# Fitting an antibody Fv to the protein component of ribonuclease P

The starting design is an antibody Fv that sits across strands, loops and helical segments of the bacterial ribonuclease P protein component.

Target: MKPRFRITRAIDFKRVRHLGKTYTHPLAVLKIAQGEAENSRAGIITGKSIGNAVVRNRAKRRLRATLSKFLPFLIKPSDLLVIAREPINNATSVDLINAVKQLLNRAELIDSEDYDAGRPAS

Starting design: VH: QITLKESGPTLVKPTQTLTLTCTFSGFSLSNSGVSMSWIRQPPGKALEWLASIKYNGKKYYNPSLKSRLTVTKDTSKNQVVLTMTNMDPVDTATYYCARTEWNTFEYWGQGTLVTVSS VL: DIQMTQSPSSLSTSVGDRVTITCRASQDIYNDLAWYQQKPGKAPKLLIYDAKTLQSGVASRFSGSGSGTDFTFTISSLQPEDVATYFCQQSYSLPLTFGQGTKLEIK

Computed backbone of the complex, before any changes:
């Protein structure tokens, strides 16, 4: 995930965490706030509840790879916070892609029809 | 201050076409992230979502009524227009426009009662 | 289409009582549920979204709980101004659908 698509400042993480609209899924929670940059940005949280440092780093890498497929195609510039949940550890890559796609569609940040018609499956 | 107001006929004969206009102020539909929706409520019954139009012009319709509905916008006039064809007495209801975010309706017009009778 | 079923259809209780209204979705809607209050002759007013989040300016005696298919709306201590009809609404997928409503009255 290119650096321009990452939330890096603590104030931006805090803003999205406190003010963001929340969507829940068994694999992850999505929080969304209005974007403050020209392109969408994402931060990833992997808490101790999902496992040790090795497990958390794997979950973070998987979420970054998945999010990079969607961030350029979001309907509007948004700041996103994705919080991993423990079941992510047993999810396939397809399960994770479908979870992120569902969350983004519920948040009205993608049009499932347009995305499927013109985007790579993986 | 956000305000929405529905206008149009209050009495329509069966088979006629209903046209309702929602005029709003305090925001622009060209602002990203919002949409305008039409919802109706027959007397004493549940609310029914009819249609939405997003800031980018994309339109969504209740599938049960899709063949009868058209929603359009005029961003320069801050207006959204609903057209419903082939009206029937069962379509008698209060019609609301609402500003929609994340598929919920925070701001509503006062509503307009439309009676369909011969 | 996702059907939303409320119970009870009507409720009569006393000022100060705890009020509980339930809403069931015909399929998993995660936390994508809103609650509205509607007084006679008025448009609905959004009270709760995301199942549990109070809308700005809404009194703290109102609360929501649940996820998946089963949801509960609670008024912790009924006030006279709370006489209204209450609706749930799923915000998960189109077409957006509403519960039939619960008419709340004071004895």
């Amino acid at each position: 995930m290119k650096p321009r698509f990452r939330i890096t400042r603590a104030i931006d993480f805090k803003r999205v965490r406190h003010l963001g609209k929340t969507y829940t899924h068994p694999l992850a929670v999505l929080k969304i706030a209005q974007g403050e940059a020209e392109n969408s940005r994402a931060g990833i949280i992997t808490g101790k509840s999902i496992g040790n440092a090795v497990v958390r780093n794997r979950a973070k890498r998987r979420l970054r790879a998945t999010l990079s497929k969607f961030l350029p195609f979001l309907i509007k510039p948004s700041d996103l916070l994705v919080i991993a949940r423990e079941p992510i550890n047993n999810a396939t890559s397809v399960d994770l892609i479908n979870a992120v796609k569902q969350l983004l569609n519920r948040a009205e940040l993608i049009d499932s029809e347009d995305y499927d018609a013109g985007r790579p499956a993986s | 201050q956000i305000t929405l107001k529905e206008s149009g006929p209050t009495l329509v004969k069966p088979t006629q076409t209903l046209t309702l206009t929602c005029t709003f102020s305090g925001f622009s539909l060209s602002n990203s992230g919002v949409s305008m929706s039409w919802i109706r409520q027959p007397p004493g019954k549940a609310l029914e979502w009819l249609a939405s139009i997003k800031y980018n012009g994309k339109k969504y319709y209740n599938p049960s009524l899709k063949s009868r509905l058209t929603v359009t916008k005029d961003t320069s006039k801050n207006q959204v227009v609903l057209t419903m064809t082939n009206m029937d007495p069962v379509d008698t209801a209060t019609y609301y426009c609402a500003r929609t975010e994340w598929n919920t309706f925070e701001y509503w017009g006062q509503g307009t009662l439309v009676t369909v009778s011969s | 289409d996702i059907q939303m079923t409320q119970s009870p259809s009507s409720l009569s209780t006393s000022v100060g009582d705890r009020v509980t209204i339930t809403c069931r979705a015909s399929q998993d809607i995660y936390n994508d549920l809103a609650w509205y209050q509607q007084k006679p002759g008025k448009a609905p007013k959004l009270l709760i979204y995301d199942a549990k989040t109070l809308q700005s300016g809404v009194a703290s005696r109102f609360s929501g709980s649940g996820s998946g298919t089963d949801f509960t709306f609670t008024i912790s201590s009924l006030q006279p101004e709370d006489v209204a009809t209450y609706f749930c609404q799923q915000s998960y997928s189109l077409p957006l659908t509403f519960g039939q409503g619960t008419k709340l009255e004071i004895k």

Every structure and outcome here is a prediction drawn from a modeled interface, and none is measured. Binder residues carry H: or L: for the heavy or light chain, target residues have no prefix, and numbering is sequential along each chain.

On the light side, L:Tyr30 and L:Tyr92 meet Gln102 and Arg106, L:Asn31 hydrogen-bonds to a strand, and L:Asp32 and L:Asp50 pair with Arg106 and Lys21, respectively. On the heavy side, H:Trp102 rests against Lys21, Tyr23 and Ala107, while H:Lys54 pairs with Glu108 and H:Lys58 with Asp111. Each step is compared with the working design, the best variant so far.

## Step 1

L:Asn31→Gln, L:Asp50→Pro and L:Tyr92→Val alter all three light-chain binding loops. The asparagine hydrogen-bonds to Thr22, Thr24 and Arg106, the aspartate pairs with Lys21, and the tyrosine contacts Gln102 and Arg106. Together they are predicted to be very harmful. No reliable binding arrangement emerges, perhaps because so many polar contacts are disturbed at once.

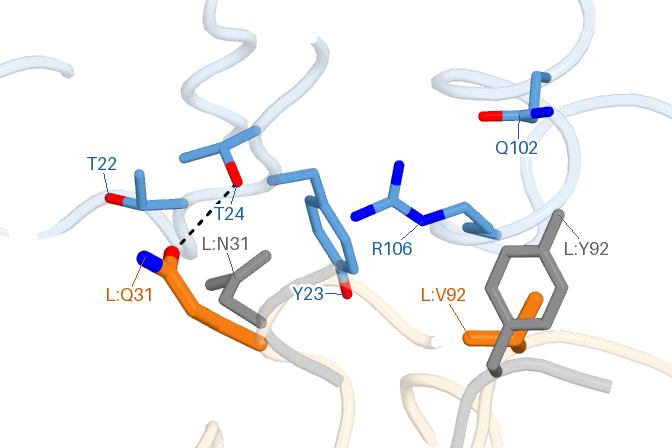
L:Asn31→Gln and L:Tyr92→Val near Thr22, Thr24, Gln102 and Arg106, with old side chains gray, new ones orange and target residues blue. Dashes in these pictures mark polar contacts in a single prediction; only those that persist from model to model count as bonds in the text.

## Step 2

H:Lys54→Ile replaces a salt-bridge partner of Glu108. This is predicted to destabilize the complex greatly, and the binder's placement becomes uncertain. A shorter, nonpolar side chain cannot balance the glutamate's charge, which probably explains the loss.

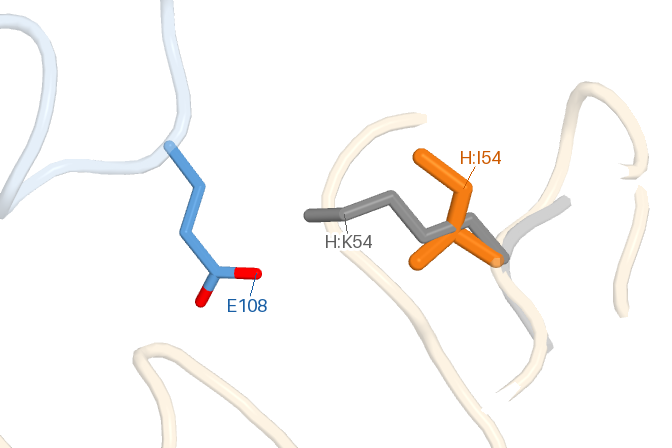
H:Lys54→Ile beside Glu108, with the variant superimposed on the earlier design's pose.

## Step 3

H:Trp102→Tyr shrinks the ring lying against Lys21, Tyr23 and Ala107, while L:Asp32→Ile replaces the acid paired with Arg106. The pair is predicted to be severely harmful. The new contacts cannot be read reliably. Losing the salt bridge is a plausible cause, although neither substitution is tested alone.

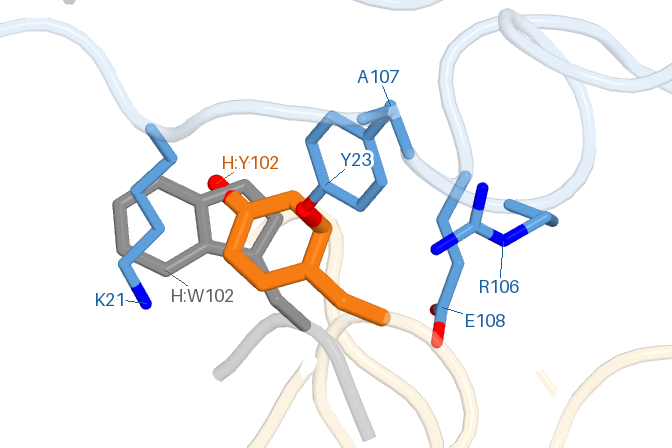
H:Trp102→Tyr among Lys21, Tyr23, Ala107 and Glu108.

## Step 4

H:Gly33→Trp puts a large side chain in CDR-H1, where glycine only grazes Lys76. It is predicted to stabilize the complex greatly and enters the working design. The tryptophan lies against Gln34, Lys76, Pro77 and Ser78. Its broad ring likely buries surface that glycine leaves uncovered, since even polar residues offer carbon atoms to pack against.

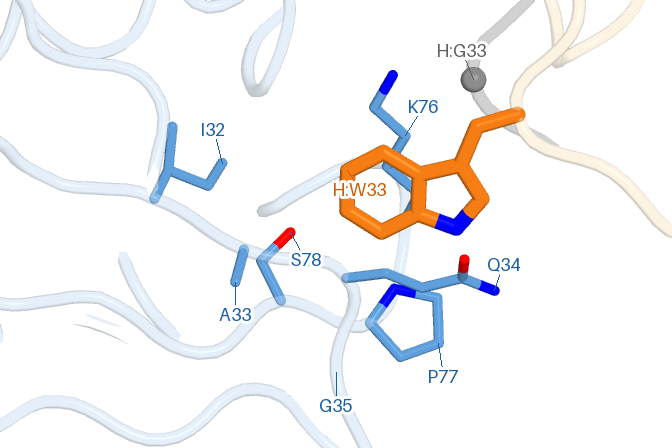
H:Gly33→Trp with Gln34, Lys76, Pro77 and Ser78.

## Step 5

H:Trp33→Asp and H:Trp102→Tyr replace two tryptophans, one on the patch around Lys76 and the other on Lys21, Tyr23 and Ala107. Their combined effect is predicted to be very harmful. The tyrosine still contacts Lys21 and Ala107 and reaches Ile32, but the aspartate only brushes Gln34 and Lys76. Uncovering that patch probably contributes.

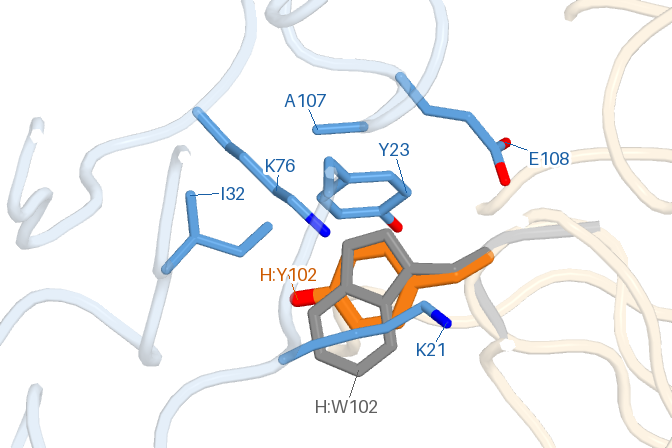
H:Trp102→Tyr near Lys21, Tyr23, Ile32 and Ala107.

## Step 6

H:Trp33→Asn and H:Trp102→Tyr replace the same rings, beside Lys76 and Lys21 respectively. This version is predicted to be harmful. The asparagine touches and hydrogen-bonds to Lys76, the tyrosine packs as in step 5, and CDR-H2 gains polar contacts with Asp111 and Asp114. The loss is milder than with aspartate, suggesting that the amide engages Lys76 better but cannot match tryptophan's coverage.

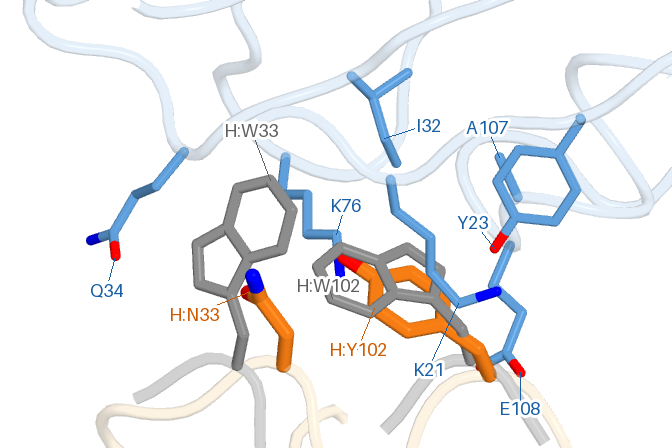
H:Trp33→Asn and H:Trp102→Tyr with Lys21, Ile32, Gln34 and Lys76.

## Step 7

H:Trp33→Met and H:Trp102→Ile change those tryptophans again, joined by L:Tyr30→Ser at a residue contacting His25, Pro26, Gln102 and Arg106. The set is predicted to destabilize the complex severely. The model finds no convincing placement, plausibly because three broad aromatic surfaces disappear together.

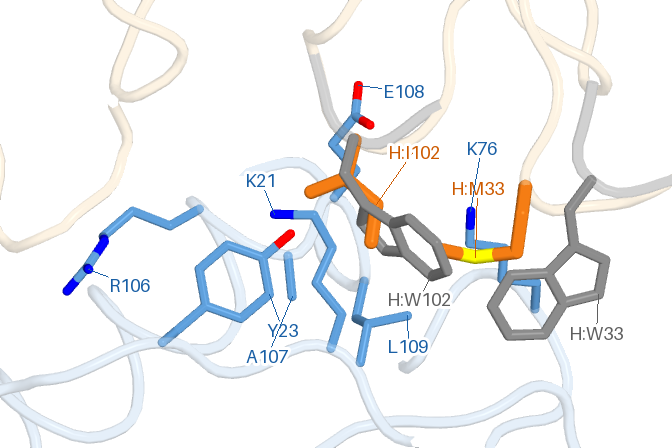
H:Trp33→Met and H:Trp102→Ile overlaid on the earlier design's pose, near Lys21, Tyr23, Lys76 and Ala107.

## Step 8

H:Asn103→Arg lengthens a residue that now scarcely reaches Glu108. L:Asp50→Glu extends an acid that pairs with Lys21 and hydrogen-bonds to the Thr22 backbone. The combination is predicted to be helpful, and both are kept.

The arginine forms a salt bridge with Glu108. The glutamate retains the backbone bond and rests against Lys21 and Thr22, but loses its salt bridge. The new charge pair may outweigh that loss and a closer approach of the like-charged H:Lys54 and Lys76, though the two substitutions cannot be judged separately.

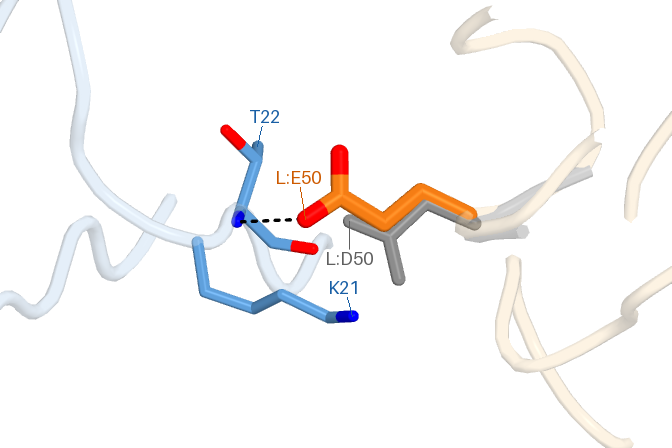
L:Asp50→Glu beside Lys21 and Thr22.

## Step 9

H:Ser32→Pro, H:Trp102→Tyr and H:Thr104→Glu come together. At this point the serine skims Lys76, the tryptophan contacts Lys21, Tyr23 and Ile32, and the threonine has no consistent partner. Predicted to stabilize the complex, all three join the working design.

The proline meets Pro77, the tyrosine stays on Lys21 and hydrogen-bonds to the Ile32 backbone, and the glutamate forms a salt bridge with Lys21. H:Trp33 and H:Tyr55 also gain bonds to the backbone of Pro77 and Ile75, respectively. The benefit may reflect both these hydrogen bonds and a restored charge partner for Lys21.

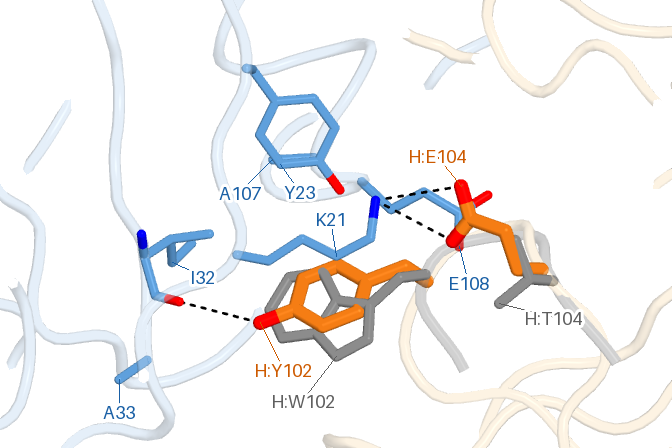
H:Trp102→Tyr and H:Thr104→Glu near Lys21, Tyr23 and Ile32.

## Step 10

H:Tyr60→Asn replaces a residue that hydrogen-bonds to Asp111 and lies against Ser112 and Glu113. It is predicted to be harmless but no improvement, so tyrosine stays. The asparagine makes only glancing contact, and H:Lys58 loses a salt bridge to Glu113. New packing elsewhere, including L:Leu94 on Ser112, may compensate.

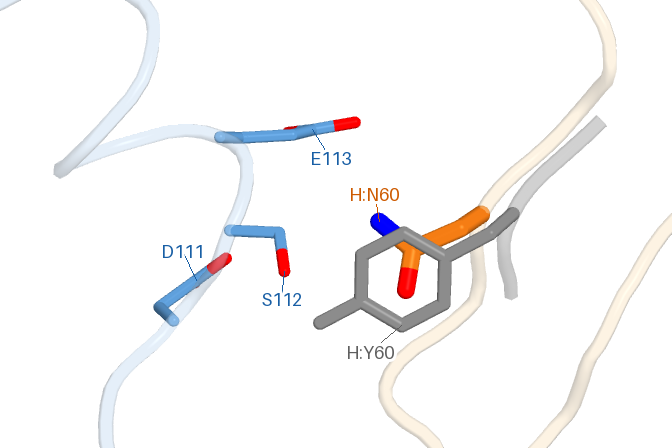
H:Tyr60→Asn with Asp111, Ser112 and Glu113.

## Step 11

L:Asp32→Glu adds one methylene to the acid paired with Arg106. The longer side chain is predicted to destabilize the complex. It keeps the salt bridge and adds packing against Tyr23 and Arg106, so local contacts do not explain the result. H:Pro32 and H:Trp33 lose interactions with Pro77, hinting that the extra length shifts the whole binder.

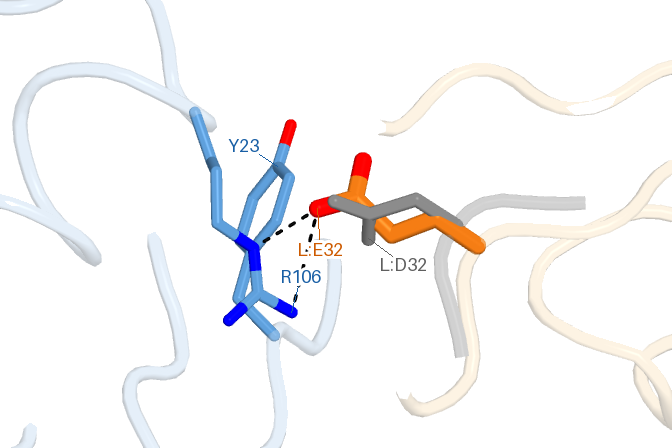
L:Asp32→Glu beside Tyr23 and Arg106.

## Step 12

H:Pro32→Trp, H:Tyr102→Leu and L:Tyr92→Asp span both chains. The proline touches Pro77, the heavy-chain tyrosine meets Lys21 and Ile32, and the light-chain tyrosine meets Gln102 and Arg106. The trio is predicted to be highly harmful and yields no dependable pose. Crowding near Pro77 and the loss of both tyrosines are possible causes.

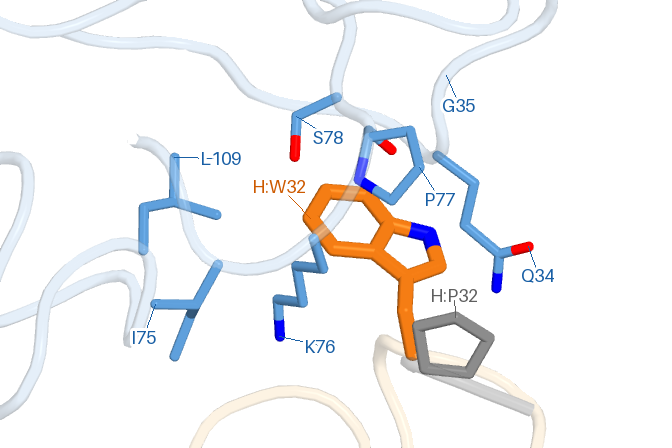
H:Pro32→Trp placed on the earlier design's pose, near Gln34, Ile75, Lys76 and Pro77.

## Step 13

H:Tyr55→Phe removes the hydroxyl from a residue hydrogen-bonded to the Ile75 backbone. Predicted stability is essentially unchanged, and the working design keeps tyrosine. Phenylalanine hardly contacts Ile75, so the bond appears to add little, perhaps because water can satisfy the backbone equally well.

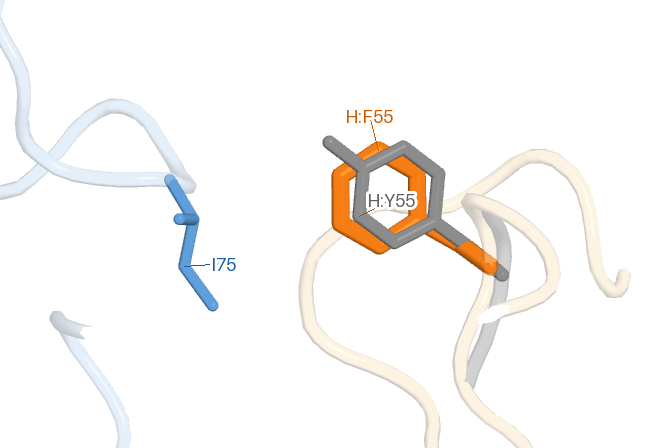
H:Tyr55→Phe next to Ile75.

## Step 14

H:Tyr102→Trp, H:Arg103→Lys and L:Tyr92→Phe each stay within a chemical family. The old residues hydrogen-bond to Ile32, Ser112 and Gln102, respectively, and the arginine also pairs with Glu108. Collectively, the substitutions are predicted to be harmful.

Local packing largely survives and the lysine bonds to the Arg106 backbone, but the original hydrogen bonds and salt bridge vanish, as do CDR-H1 contacts with Pro77. The exact placement of polar groups seems to matter more than family resemblance.

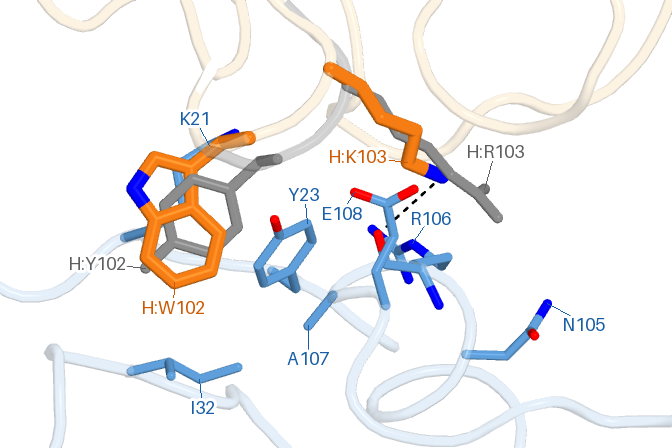
H:Tyr102→Trp and H:Arg103→Lys with Lys21, Ile32, Arg106 and Glu108.

## Step 15

H:Glu104→Trp and L:Tyr49→Gln change two partners of Lys21, while L:Tyr30→Pro replaces the ring on His25, Pro26, Gln102 and Arg106. These are predicted to destabilize the complex. Tryptophan touches Lys21 without balancing its charge, glutamine scarcely reaches it, and proline contacts only Arg106. Those losses probably outweigh a new salt bridge between H:Arg103 and Asp116.

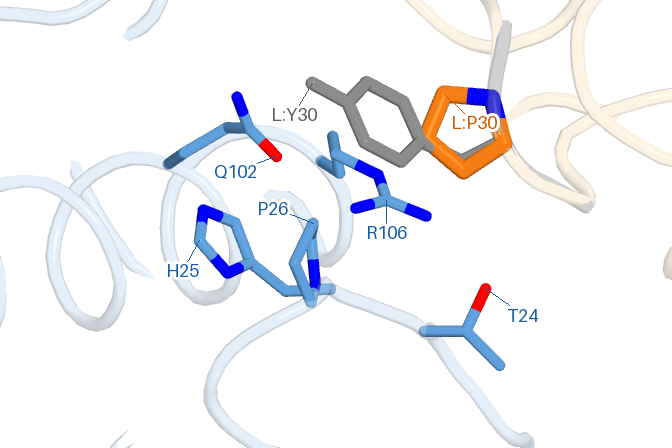
L:Tyr30→Pro near His25, Pro26, Gln102 and Arg106.

## Step 16

H:Arg103→Gln, L:Tyr30→Ile and L:Asn31→Gln alter a salt-bridge partner of Glu108, the ring beside His25 and Pro26, and the amide bonded to Thr22, Thr24 and Arg106. A large destabilization is predicted, with no trustworthy placement. Lost charge, reduced packing and an amide too long for the strand could all contribute.

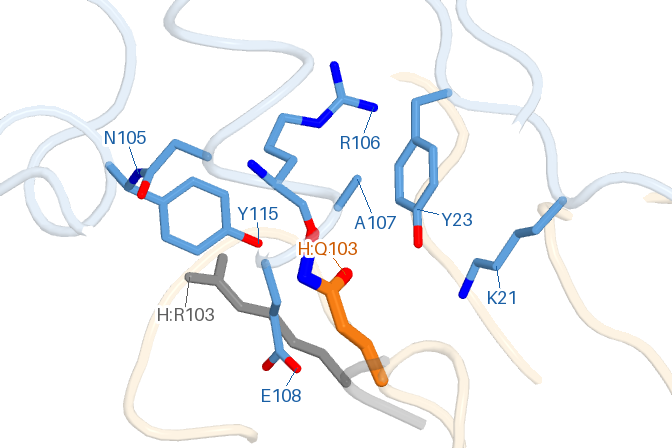
H:Arg103→Gln with Arg106, Ala107, Glu108 and Tyr115.

## Step 17

H:Lys58→Tyr replaces the lysine bridging Asp111 and Glu113, and H:Tyr102→Asp replaces the ring contacting Lys21 and Ile32. This pairing is predicted to be very harmful, leaving the binding geometry unresolved. It removes packing and makes the heavy chain more negative near an acidic stretch of the target, either of which may be responsible.

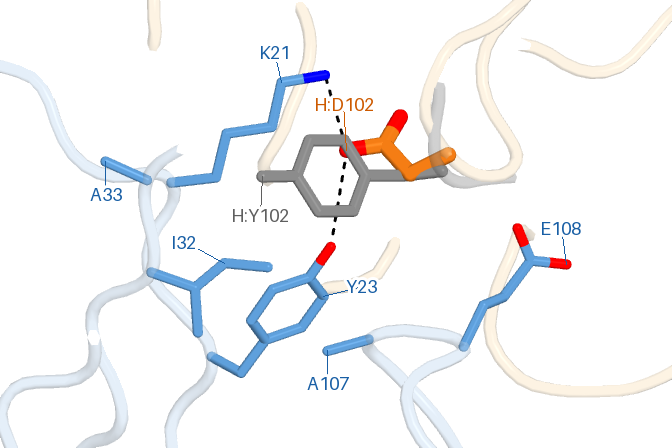
H:Tyr102→Asp among Lys21, Tyr23, Ile32 and Glu108.

## What this target wants from a binder

The best variant is the working design from step 9, predicted to form a far more stable complex than the start. It carries H:Ser32→Pro, H:Gly33→Trp, H:Trp102→Tyr, H:Asn103→Arg, H:Thr104→Glu and L:Asp50→Glu.

Final design: VH: QITLKESGPTLVKPTQTLTLTCTFSGFSLSNPWVSMSWIRQPPGKALEWLASIKYNGKKYYNPSLKSRLTVTKDTSKNQVVLTMTNMDPVDTATYYCARTEYREFEYWGQGTLVTVSS VL: DIQMTQSPSSLSTSVGDRVTITCRASQDIYNDLAWYQQKPGKAPKLLIYEAKTLQSGVASRFSGSGSGTDFTFTISSLQPEDVATYFCQQSYSLPLTFGQGTKLEIK

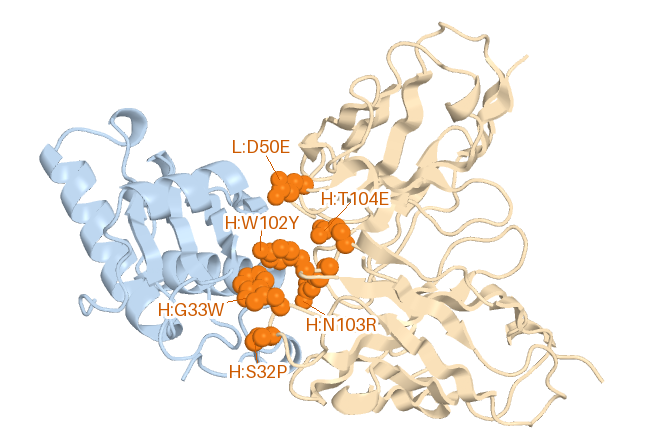
The whole final complex, with the target pale blue, the binder pale orange and side chains that differ from the start as orange spheres.

Single substitutions give the clearest guidance. The predictions favor tryptophan at H:33 to cover Gln34 and the Lys76 to Ser78 patch, a positive lysine at H:54 facing Glu108, and the shorter acid, aspartate, at L:32 facing Arg106.

Combined substitutions support further preferences less directly. H:Arg103 and H:Lys58 complement the acidic stretch from Glu108 to Glu113, while H:Glu104 balances Lys21. An aromatic ring suits H:102, tyrosines at L:30 and L:92 cover Gln102 and Arg106, and H:Pro32 meets Pro77. L:Asn31 and L:Glu50 supply hydrogen bonds to the strand around Thr22.

There is room for variation at H:55, which tolerates phenylalanine, and H:60, which tolerates asparagine. The predictions disfavor putting nonpolar residues in place of the central charge partners, stripping several aromatic rings at once, and assuming that a chemically similar side chain will preserve the fit.